# A nanobody against a transport protein particle component

The target is a transport protein particle component from Wallemia.

Target sequence: MSKSSLNLSRNSASNARSSTSVDNNVAVDSVLNDLLTIELIPTLRTSTEEEMKRDDRDITEESVDEELTKKLKHVGTSIGHTVAERIKQTREPLNDNLEVIKLLCKEIWTFIYGKQLDNLRTNHKGTFVLHDNSYRPLVNLSSSDESASKRMSIFLSIQLGIIQGCLSAFNLSSQVSCDVSALPGCTFQVKLVD

Starting nanobody, numbered sequentially along the chain: QVQLVESGGGLVQPGGSLRLSCVASGFTVSSSMINWFRQAPGKEREFVAGVNNLVGVTYYADSVKGRFTVSRDDAKNTVYLQMNSLKPEDTGVYYCKRSYLFSDSGLWGQGTQVTVSS

The predicted pose of the binder on its target:
């Protein structure tokens, strides 16, 4: 089976859907990141540990990582499923897996990020490679310490869940991974599974 | 007994390549977060590259982007750092660390020396 490549790029707008509130001093970037990590992650961790205690589960750094990662992916799947269901109701049914992936690349990506994915490739056997030349959530992330890599991993947990959730709205189960070796470019691999 | 052992360091000329290995015992790399750090003489350890296998994400510091690649071999329970186009500023002791996404704790290997010099 030959792979094929589709150029999905159309005059992508740089406009983010969310507001940008930027104090452009270098120290301010770290303040915004600290607010997200200081507020969200400790709260999520405390909640998760209480759930694990109620379920009589061992609390280790390993088990917390597993459960919080699951929780983050589930947040993503809920978002993705809801967005895809809303968009699905505004158009004719899709009968082809490639057309579902194209809808993800074009309409769903635009709904979330204000732009389309830039490239789609497939082996025509259920594997798809989706490329964004300038992935907006990470576009301003530069050289990083370990803390920045953890923030990327947290956000990307949600993003991978979003992709899975979108596909689940069309009754497609998937495995999704991501490569950020060429930031701000980001590549998502989607493998459909039975 | 949880352990990480790095190997593959050495002396190499600028523009050369090396492949570092991080062999894990007592846990599986395929469900772990494994990060590479390096430390030049007189400097603090700095993040280089890593992988979060729970999520399926790899990431790189800007100084090594496009030159270094992280990979793994699950059968050998090993994470690799492929280093290409090496520069003198890549010189240092390279460590792998088992990290946790939601904790600052971790387990360090003993390190392997990389020297890039004419």
């Amino acid at each position: 089976m030959s792979k094929s490549s589709l150029n999905l790029s159309r005059n992508s707008a740089s406009n983010a859907r969310s507001s940008t509130s930027v104090d452009n001093n270098v120290a301010v970037d770290s303040v915004l990141n600290d607010l997200l990590t200081i507020e969200l992650i400790p709260t999520l961790r405390t909640s998760t540990e209480e759930e694990m205690k109620r379920d009589d589960r061992d609390i280790t750094e390993e088990s917390v990582d597993e459960e919080l990662t699951k929780k983050l992916k589930h947040v993503g799947t809920s978002i993705g499923h809801t967005v895809a269901e809303r968009i699905k109701q505004t158009r004719e049914p899709l009968n082809d897996n490639l057309e579902v992936i194209k809808l993800l690349c074009k309409e769903i990506w635009t709904f979330i990020y204000g732009k389309q994915l830039d490239n789609l490739r497939t082996n025509h056997k259920g594997t798809f490679v989706l490329h964004d030349n300038s992935y907006r959530p990470l576009v301003n992330l530069s050289s990083s310490d370990e803390s920045a890599s953890k923030r990327m991993s947290i956000f990307l947990s949600i993003q991978l869940g979003i992709i899975q959730g979108c596909l689940s709205a069309f009754n497609l189960s998937s495995q999704v991974s991501c490569d950020v070796s060429a930031l701000p470019g980001c590549t998502f691999q989607v493998k459909l599974v039975d | 007994q949880v352990q990480l052992v790095e190997s593959g360091g050495g002396l190499v000329q600028p523009g050369g390549s090396l492949r570092l290995s991080c062999v894990a015992s007592g846990f599986t790399v395929s469900s772990s977060m494994i990060n590479w750090f390096r430390q030049a003489p007189g400097k603090e350890r700095e993040f280089v590259a890593g992988v979060n296998n729970l999520v399926g994400v790899t990431y790189y510091a800007d100084s090594v982007k496009g030159r270094f690649t992280v990979s793994r071999d699950d059968a050998k329970n090993t994470v690799y750092l492929q280093m290409n186009s090496l520069k003198p500023e890549d010189t240092g002791v390279y460590y792998c660390k088992r990290s946790y996404l939601f904790s600052d704790s971790g387990l360090w290997g003993q390190g392997t020396q990389v020297t890039v010099s004419s």

Every structure and effect described here is a computed prediction, and none rests on a binding measurement.

## The CDRs against the target's helices

The first mutant changes Tyr100 to Phe in the nanobody's CDR3. The tyrosine lies against target Glu61, Glu62 and Asp65, and its backbone hydrogen-bonds to target Lys150. The mutant ranks about level with its parent, the starting design, which is retained. Phenylalanine makes the same contacts, although a few are lost elsewhere, so the hydroxyl appears dispensable.

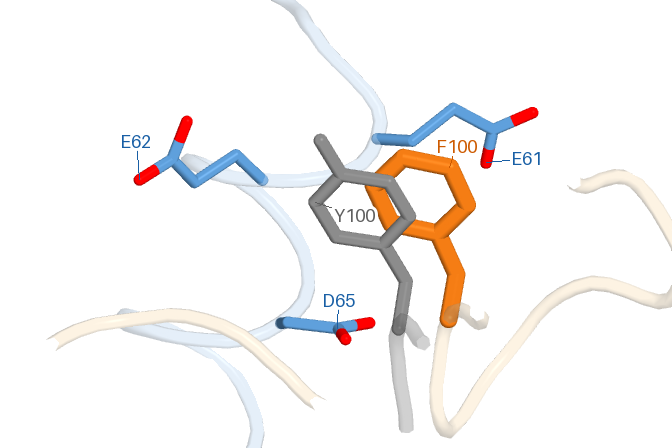
Tyr100 to Phe beside target Glu61, Glu62 and Asp65, with the old side chain in gray, the new one in orange and target residues in blue. The close-ups each come from a single predicted structure, whose polar contacts are dashed; some don't hold up in repeat predictions, and the text doesn't count them.

In CDR2, Asn52 to Leu replaces a residue that hydrogen-bonds to target Ser153. This is predicted to impair binding. Leucine touches target Met152 and Ser153 but cannot form the side-chain hydrogen bond, and nearby binder Leu54 loses its contacts with target Glu66 and Lys73. Nonpolar contact seems a poor substitute for a well-placed amide.

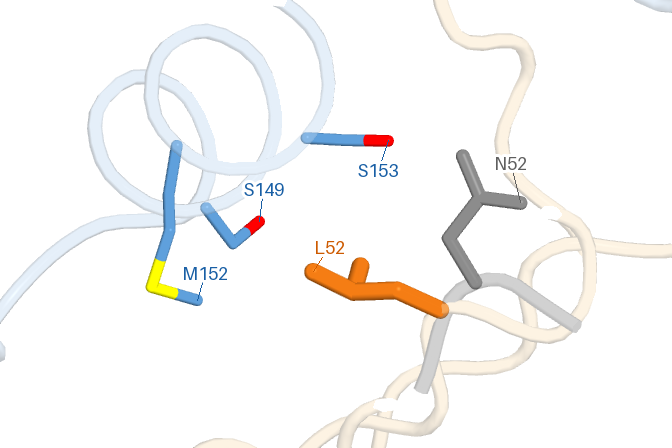
Asn52 to Leu, with target Ser149, Met152 and Ser153.

The next mutant combines Asn35 to Asp in CDR1 with Phe102 to Glu in CDR3. Asn35 hydrogen-bonds to target Glu146, while Phe102 nestles among target Ile41, Asp65, Leu68, Leu72 and Ile154. The pair ranks far worse, and no reliable binding arrangement emerges. Either replacement could be responsible: one would put a negative charge beside an acid, the other in a largely hydrophobic pocket.

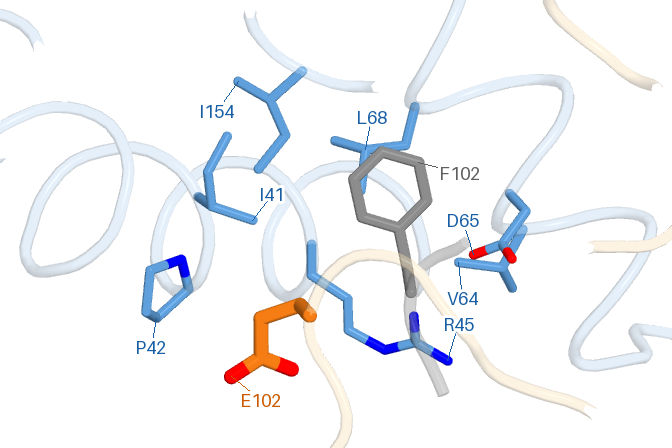
Phe102 to Glu, with target residues including Ile41, Arg45, Asp65, Leu68 and Ile154.

## CDR2 and the target's strand

Gly56 to Pro alters CDR2 where its backbone hydrogen-bonds to that of Cys178, on a strand of the target. The replacement is predicted to improve binding, and this mutant becomes the parent. Proline keeps the bond and adds contact with target Ser177. Nearby, binder Leu54 gains target Thr69, and binder Val55 trades target Ser157 for Ser153. The ring probably helps by restricting the loop to a shape that suits the strand.

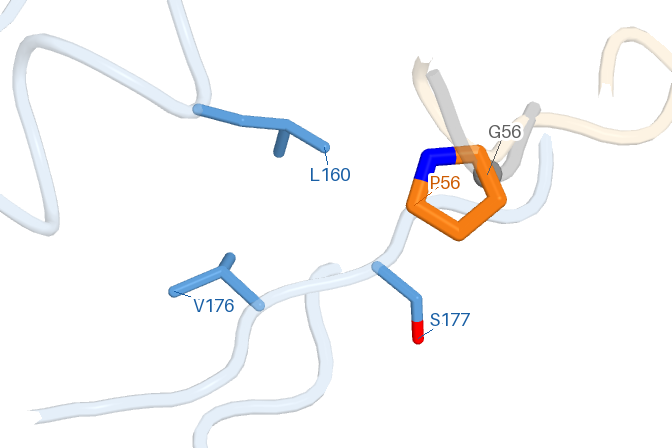
Gly56 to Pro, with target Leu160, Val176 and Ser177.

One position along, Val57 to Leu enlarges a side chain that rests on target Leu156 and Cys178. The mutant ranks worse than the parent. Leucine contacts target Met152 instead, the nanobody shifts, and binder Asn35 loses its hydrogen bond to target Glu146. The space between helix and strand may be too tight for the longer side chain.

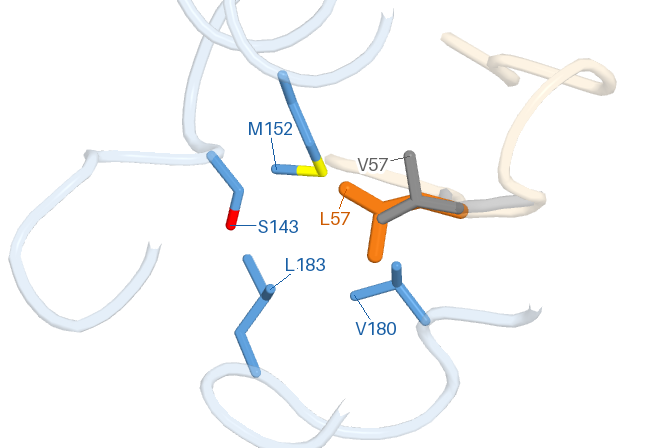
Val57 to Leu, with the parent superimposed on the mutant's pose and target Ser143, Met152, Val180 and Leu183 drawn.

## Around the target's acidic helix

Tyr100 to Val and Phe102 to Tyr change both CDR3 aromatics. Tyr100 covers target Glu61, Glu62 and Asp65; Phe102 occupies its pocket and makes backbone hydrogen bonds to target Arg45 and Asp65. Together the replacements are predicted to impair binding. Of the three acids, valine reaches only Glu61. Tyr102 touches target Ile41, Arg45 and Leu68 but loses Ile154 and the backbone bonds. Reduced coverage at either site could explain the result.

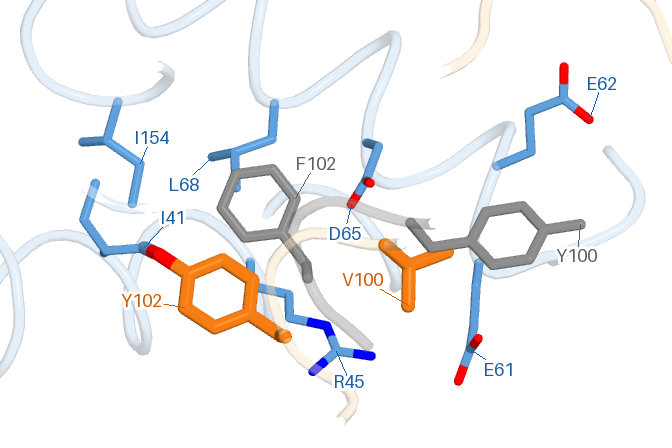
Tyr100 to Val and Phe102 to Tyr, with target residues including Ile41, Arg45, Glu61, Asp65 and Leu68.

Another mutant pairs Leu54 to Glu in CDR2 with Asp104 to Leu in CDR3. Leu54 lies across target Asp65, Glu66 and Thr69, with a backbone hydrogen bond to target Lys73, whereas Asp104 only grazes target Lys150. The ranking is far worse. Glu54 retains just Thr69, and Leu104 remains marginal to the interface. Repulsion between Glu54 and the acidic helix is plausible, though an effect of losing Asp104 cannot be excluded.

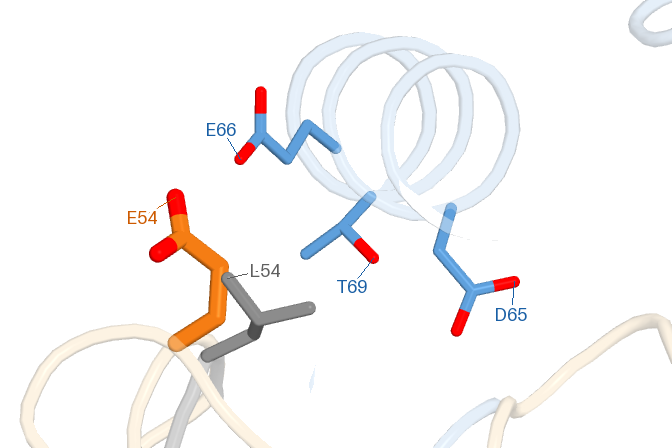
Leu54 to Glu, with target Asp65, Glu66 and Thr69.

Asn52 to Ser and Leu54 to Gly shorten two CDR2 residues, the first bonded to target Ser153 and the second spanning target Asp65, Glu66 and Thr69. Predicted binding is greatly impaired. Serine scarcely reaches Ser153, glycine makes no lasting contact, and neighbouring binder Val55 loses target Lys73, Ser153 and Leu156. These side chains appear to support the surrounding loop, although their separate shares are unknown.

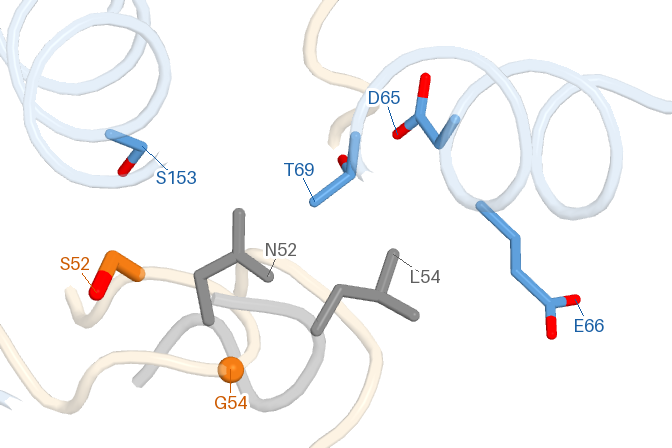
Asn52 to Ser and Leu54 to Gly, with target Asp65, Glu66, Thr69 and Ser153.

## The Glu146 helix and adjoining surfaces

Ser99 to Lys, in CDR3, replaces a small hydrogen-bond partner of target Glu146. This mutant ranks worse. The lysine forms a salt bridge with Glu146, but it also comes close to the positive charge of target Lys150. Since binder Lys97 already pairs with Glu146, a second bridge may add too little to offset the repulsion.

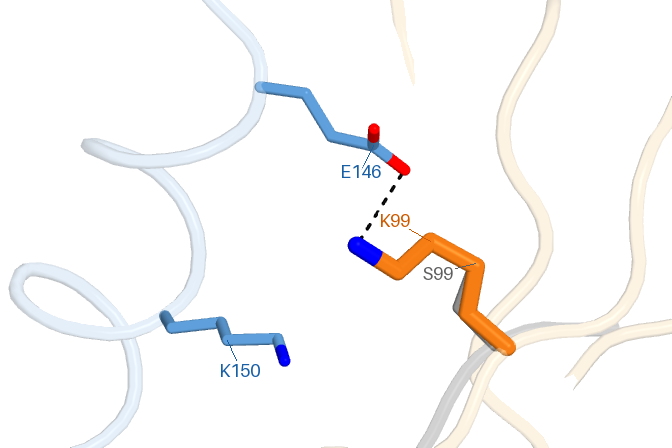
Ser99 to Lys, with target Glu146 and Lys150.

Val55 to Glu in CDR2 accompanies Leu101 to Gln in CDR3. Val55 sits against target Ser153, Leu156 and Leu160, and Leu101 against target Lys150, Ser153 and Ile154. The combination ranks far worse and yields no trustworthy model of the complex. Both replacements introduce polar groups where hydrocarbon meets the helix, so the cost of stripping water from them is a likely cause. Neither is tested alone.

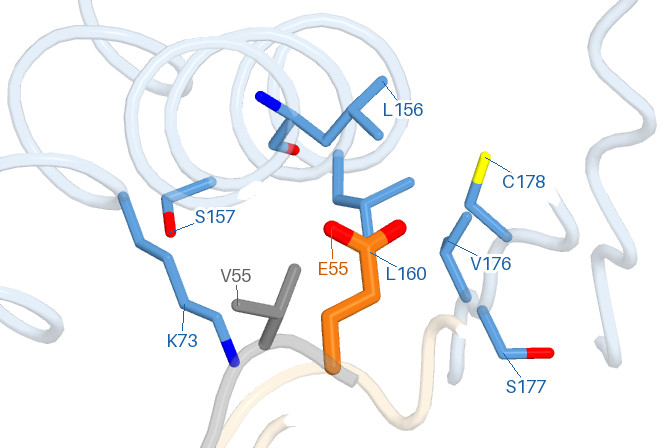
Val55 to Glu, with the mutant superimposed on the parent's pose and target residues including Lys73, Leu156, Leu160 and Cys178 drawn.

The following mutant carries Pro56 to Ser and Phe102 to Arg. Pro56 meets target Ser177 and Cys178, and Phe102 contacts target Ile41, Val64, Asp65, Leu68 and Ile154. A large impairment of binding is predicted. Serine only brushes the strand. Arginine forms salt bridges with target Glu49 and Glu61 but gives up Ile41, Leu68 and Ile154. The new charge pairs apparently cannot repay the combined loss of pocket and strand contacts.

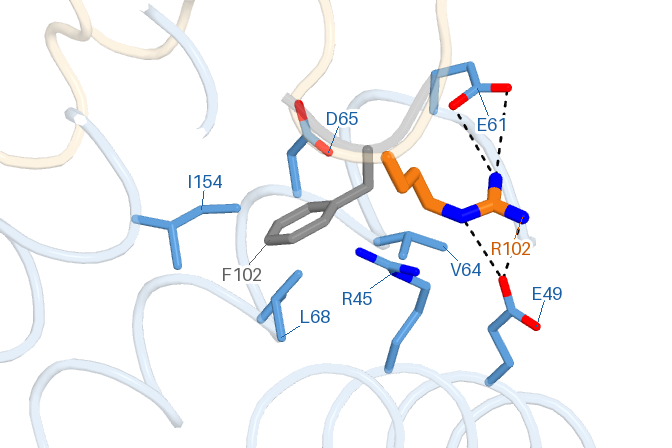
Phe102 to Arg, with target residues including Arg45, Glu49, Glu61, Leu68 and Ile154.

Lys97 to Phe and Phe102 to Ile both lie in CDR3, where Lys97 forms a salt bridge with target Glu146 and Phe102 fills the pocket by target Leu68 and Ile154. The mutant ranks far worse. Phe97 hardly meets Glu146, and the nanobody moves, so binder Asn35 and Phe37 also lose their hold on that residue. Ile102 keeps target Ile41 and Leu68 but misses Ile154. Two anchors seem to be weakened at once.

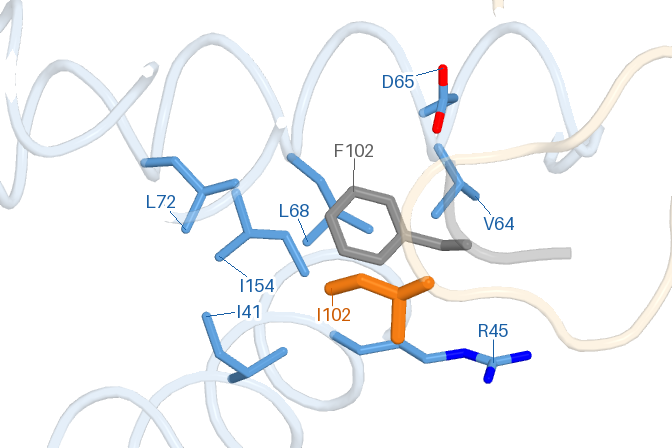
Phe102 to Ile, with target residues including Ile41, Arg45, Leu68 and Ile154.

In CDR1, Met33 to Asn is combined with Asn35 to Lys. Met33 lies on target Ser149 and Lys150, while Asn35 hydrogen-bonds to target Glu146. These replacements are predicted to impair binding severely. Lys35 makes a salt bridge with Glu146 and a hydrogen bond to Ser149, but Asn33 has no stable contact, and binder Asn52 loses target Ser153. The missing methionine, crowding by the lysine, or both may outweigh the new bonds.

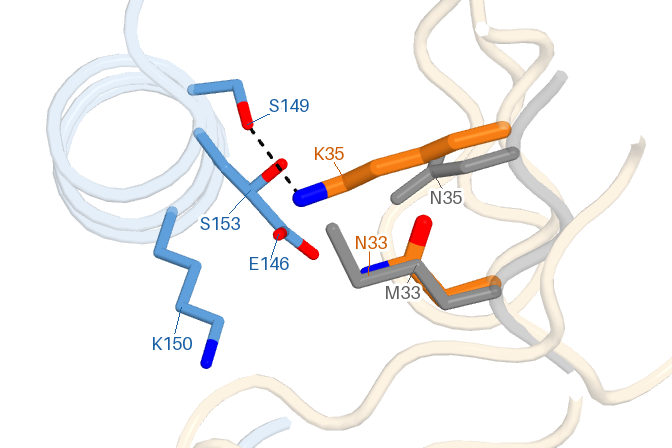
Met33 to Asn and Asn35 to Lys, with target Glu146, Ser149, Lys150 and Ser153.

## The Glu62 region and the strand edge

Leu54 to Tyr puts an aromatic ring where CDR2 meets target Asp65, Glu66 and Thr69. The mutant ranks worse than the parent. Tyrosine preserves those contacts and adds a hydrogen bond to the backbone of target Glu62, but the backbone bond to target Lys73 disappears. Glutamate and glycine here also lack that bond, which suggests that leucine's size and shape help position the loop.

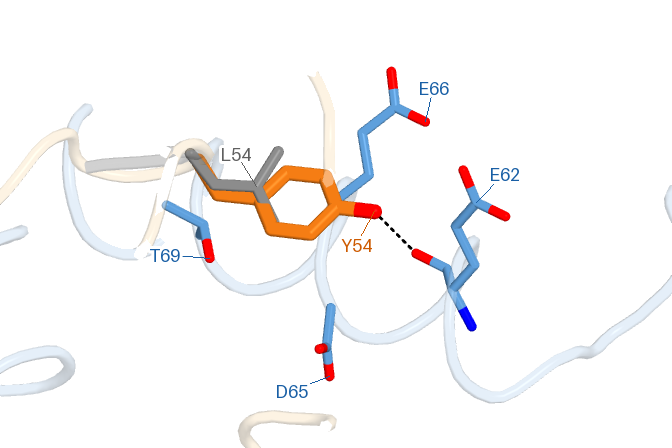
Leu54 to Tyr, with target Glu62, Asp65, Glu66 and Thr69.

Arg98 to Lys conserves the charge of a CDR3 residue that forms a salt bridge with target Glu62. The prediction is that binding is impaired. The bridge survives, but the nanobody shifts, and binder Asn35 and Phe37 lose their contacts with target Glu146. Arginine's reach or its flat guanidinium group may help set the orientation, although the contacts do not show how.

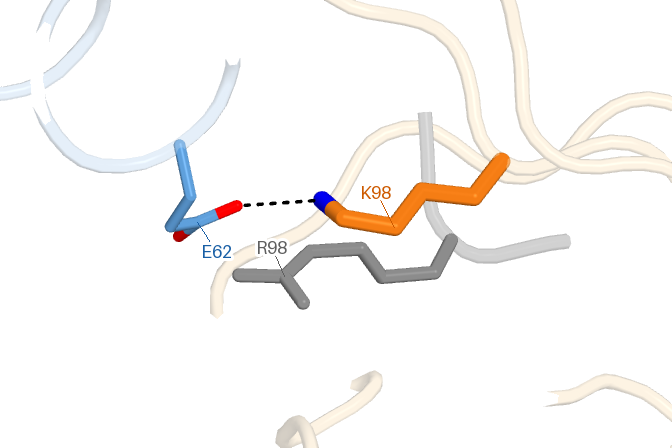
Arg98 to Lys, with target Glu62.

Ser31 to Thr in CDR1 is paired with Tyr100 to Phe in CDR3. Ser31 only skims target Glu66, while Tyr100 lies over target Glu61, Glu62 and Asp65. This mutant ranks better and becomes the parent, carrying both replacements forward. Threonine lightly touches Glu62 and Glu66, and phenylalanine keeps the tyrosine's contacts, so the contacts offer little explanation. Tyr100 to Phe alone was about neutral, but that was before Pro56 was present, and neither replacement can be given the credit.

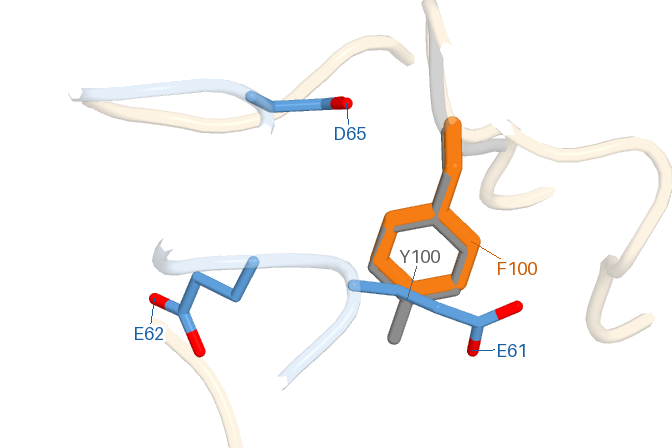
Tyr100 to Phe, with target Glu61, Glu62 and Asp65.

Pro56 to Gly restores the starting residue in CDR2, where proline touches target Ser177 and shares a backbone hydrogen bond with target Cys178. The reversion is predicted to impair binding, and the parent stands. Glycine makes only faint contact with Cys178, and binder Val55 loses target Lys73 and Ser153. This agrees with the opposite replacement and supports the idea that proline steadies the loop.

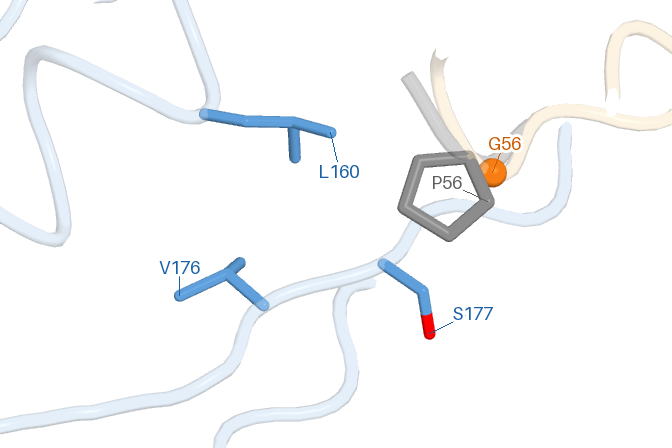
Pro56 to Gly, with target Leu160, Val176 and Ser177.

## The interface as a whole

The best design carries Ser31 to Thr, Gly56 to Pro and Tyr100 to Phe. It ranks far better than the starting nanobody, and its interface is predicted with confidence.

Its sequence: QVQLVESGGGLVQPGGSLRLSCVASGFTVSTSMINWFRQAPGKEREFVAGVNNLVPVTYYADSVKGRFTVSRDDAKNTVYLQMNSLKPEDTGVYYCKRSFLFSDSGLWGQGTQVTVSS

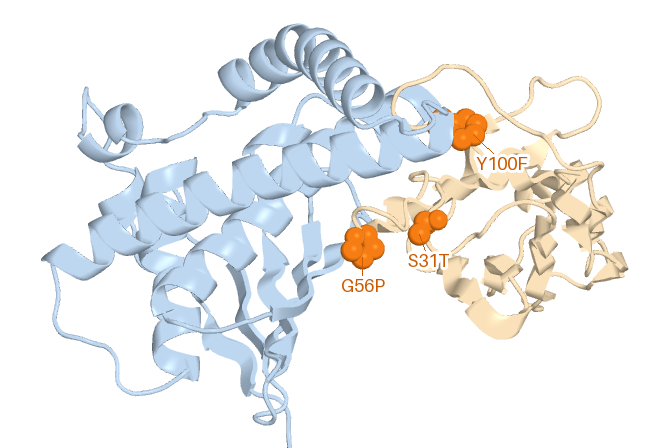
The complete final complex, with the target in pale blue, the nanobody in pale orange and the side chains that differ from the start as orange spheres.

The predictions favor a CDR3 that places Phe102 in the pocket of target Ile41, Leu68 and Ile154, with hydrophobic Leu101 alongside. Every mutant lacking Phe102 ranks lower, though each also has a second replacement. Along the target's acidic helix, they favor an aromatic ring at binder position 100 and Arg98 paired with target Glu62, while binder Ser103 and Ser105 hydrogen-bond to target Glu61.

In CDR2, the favored residues are an amide at 52 for target Ser153, leucine at 54 against the acidic helix, and compact valines at 55 and 57 near target Leu156. Proline at 56 has the clearest support, beginning a stretch that continues through binder Thr58 and Tyr60 and pairs its backbone with target Cys178 and Val180. Target Glu146 is served by binder Asn35, Lys97 and Ser99, with binder Met33 covering target Ser149 and Lys150.

The predictions disfavor added acids beside the target's acids, extra lysines around target Glu146 and Lys150, polar replacements at hydrophobic contacts, and changes in size at the closely fitted positions 52, 54 and 57. On this surface, they favor preserving the fit and backbone hydrogen bonds over gaining another salt bridge.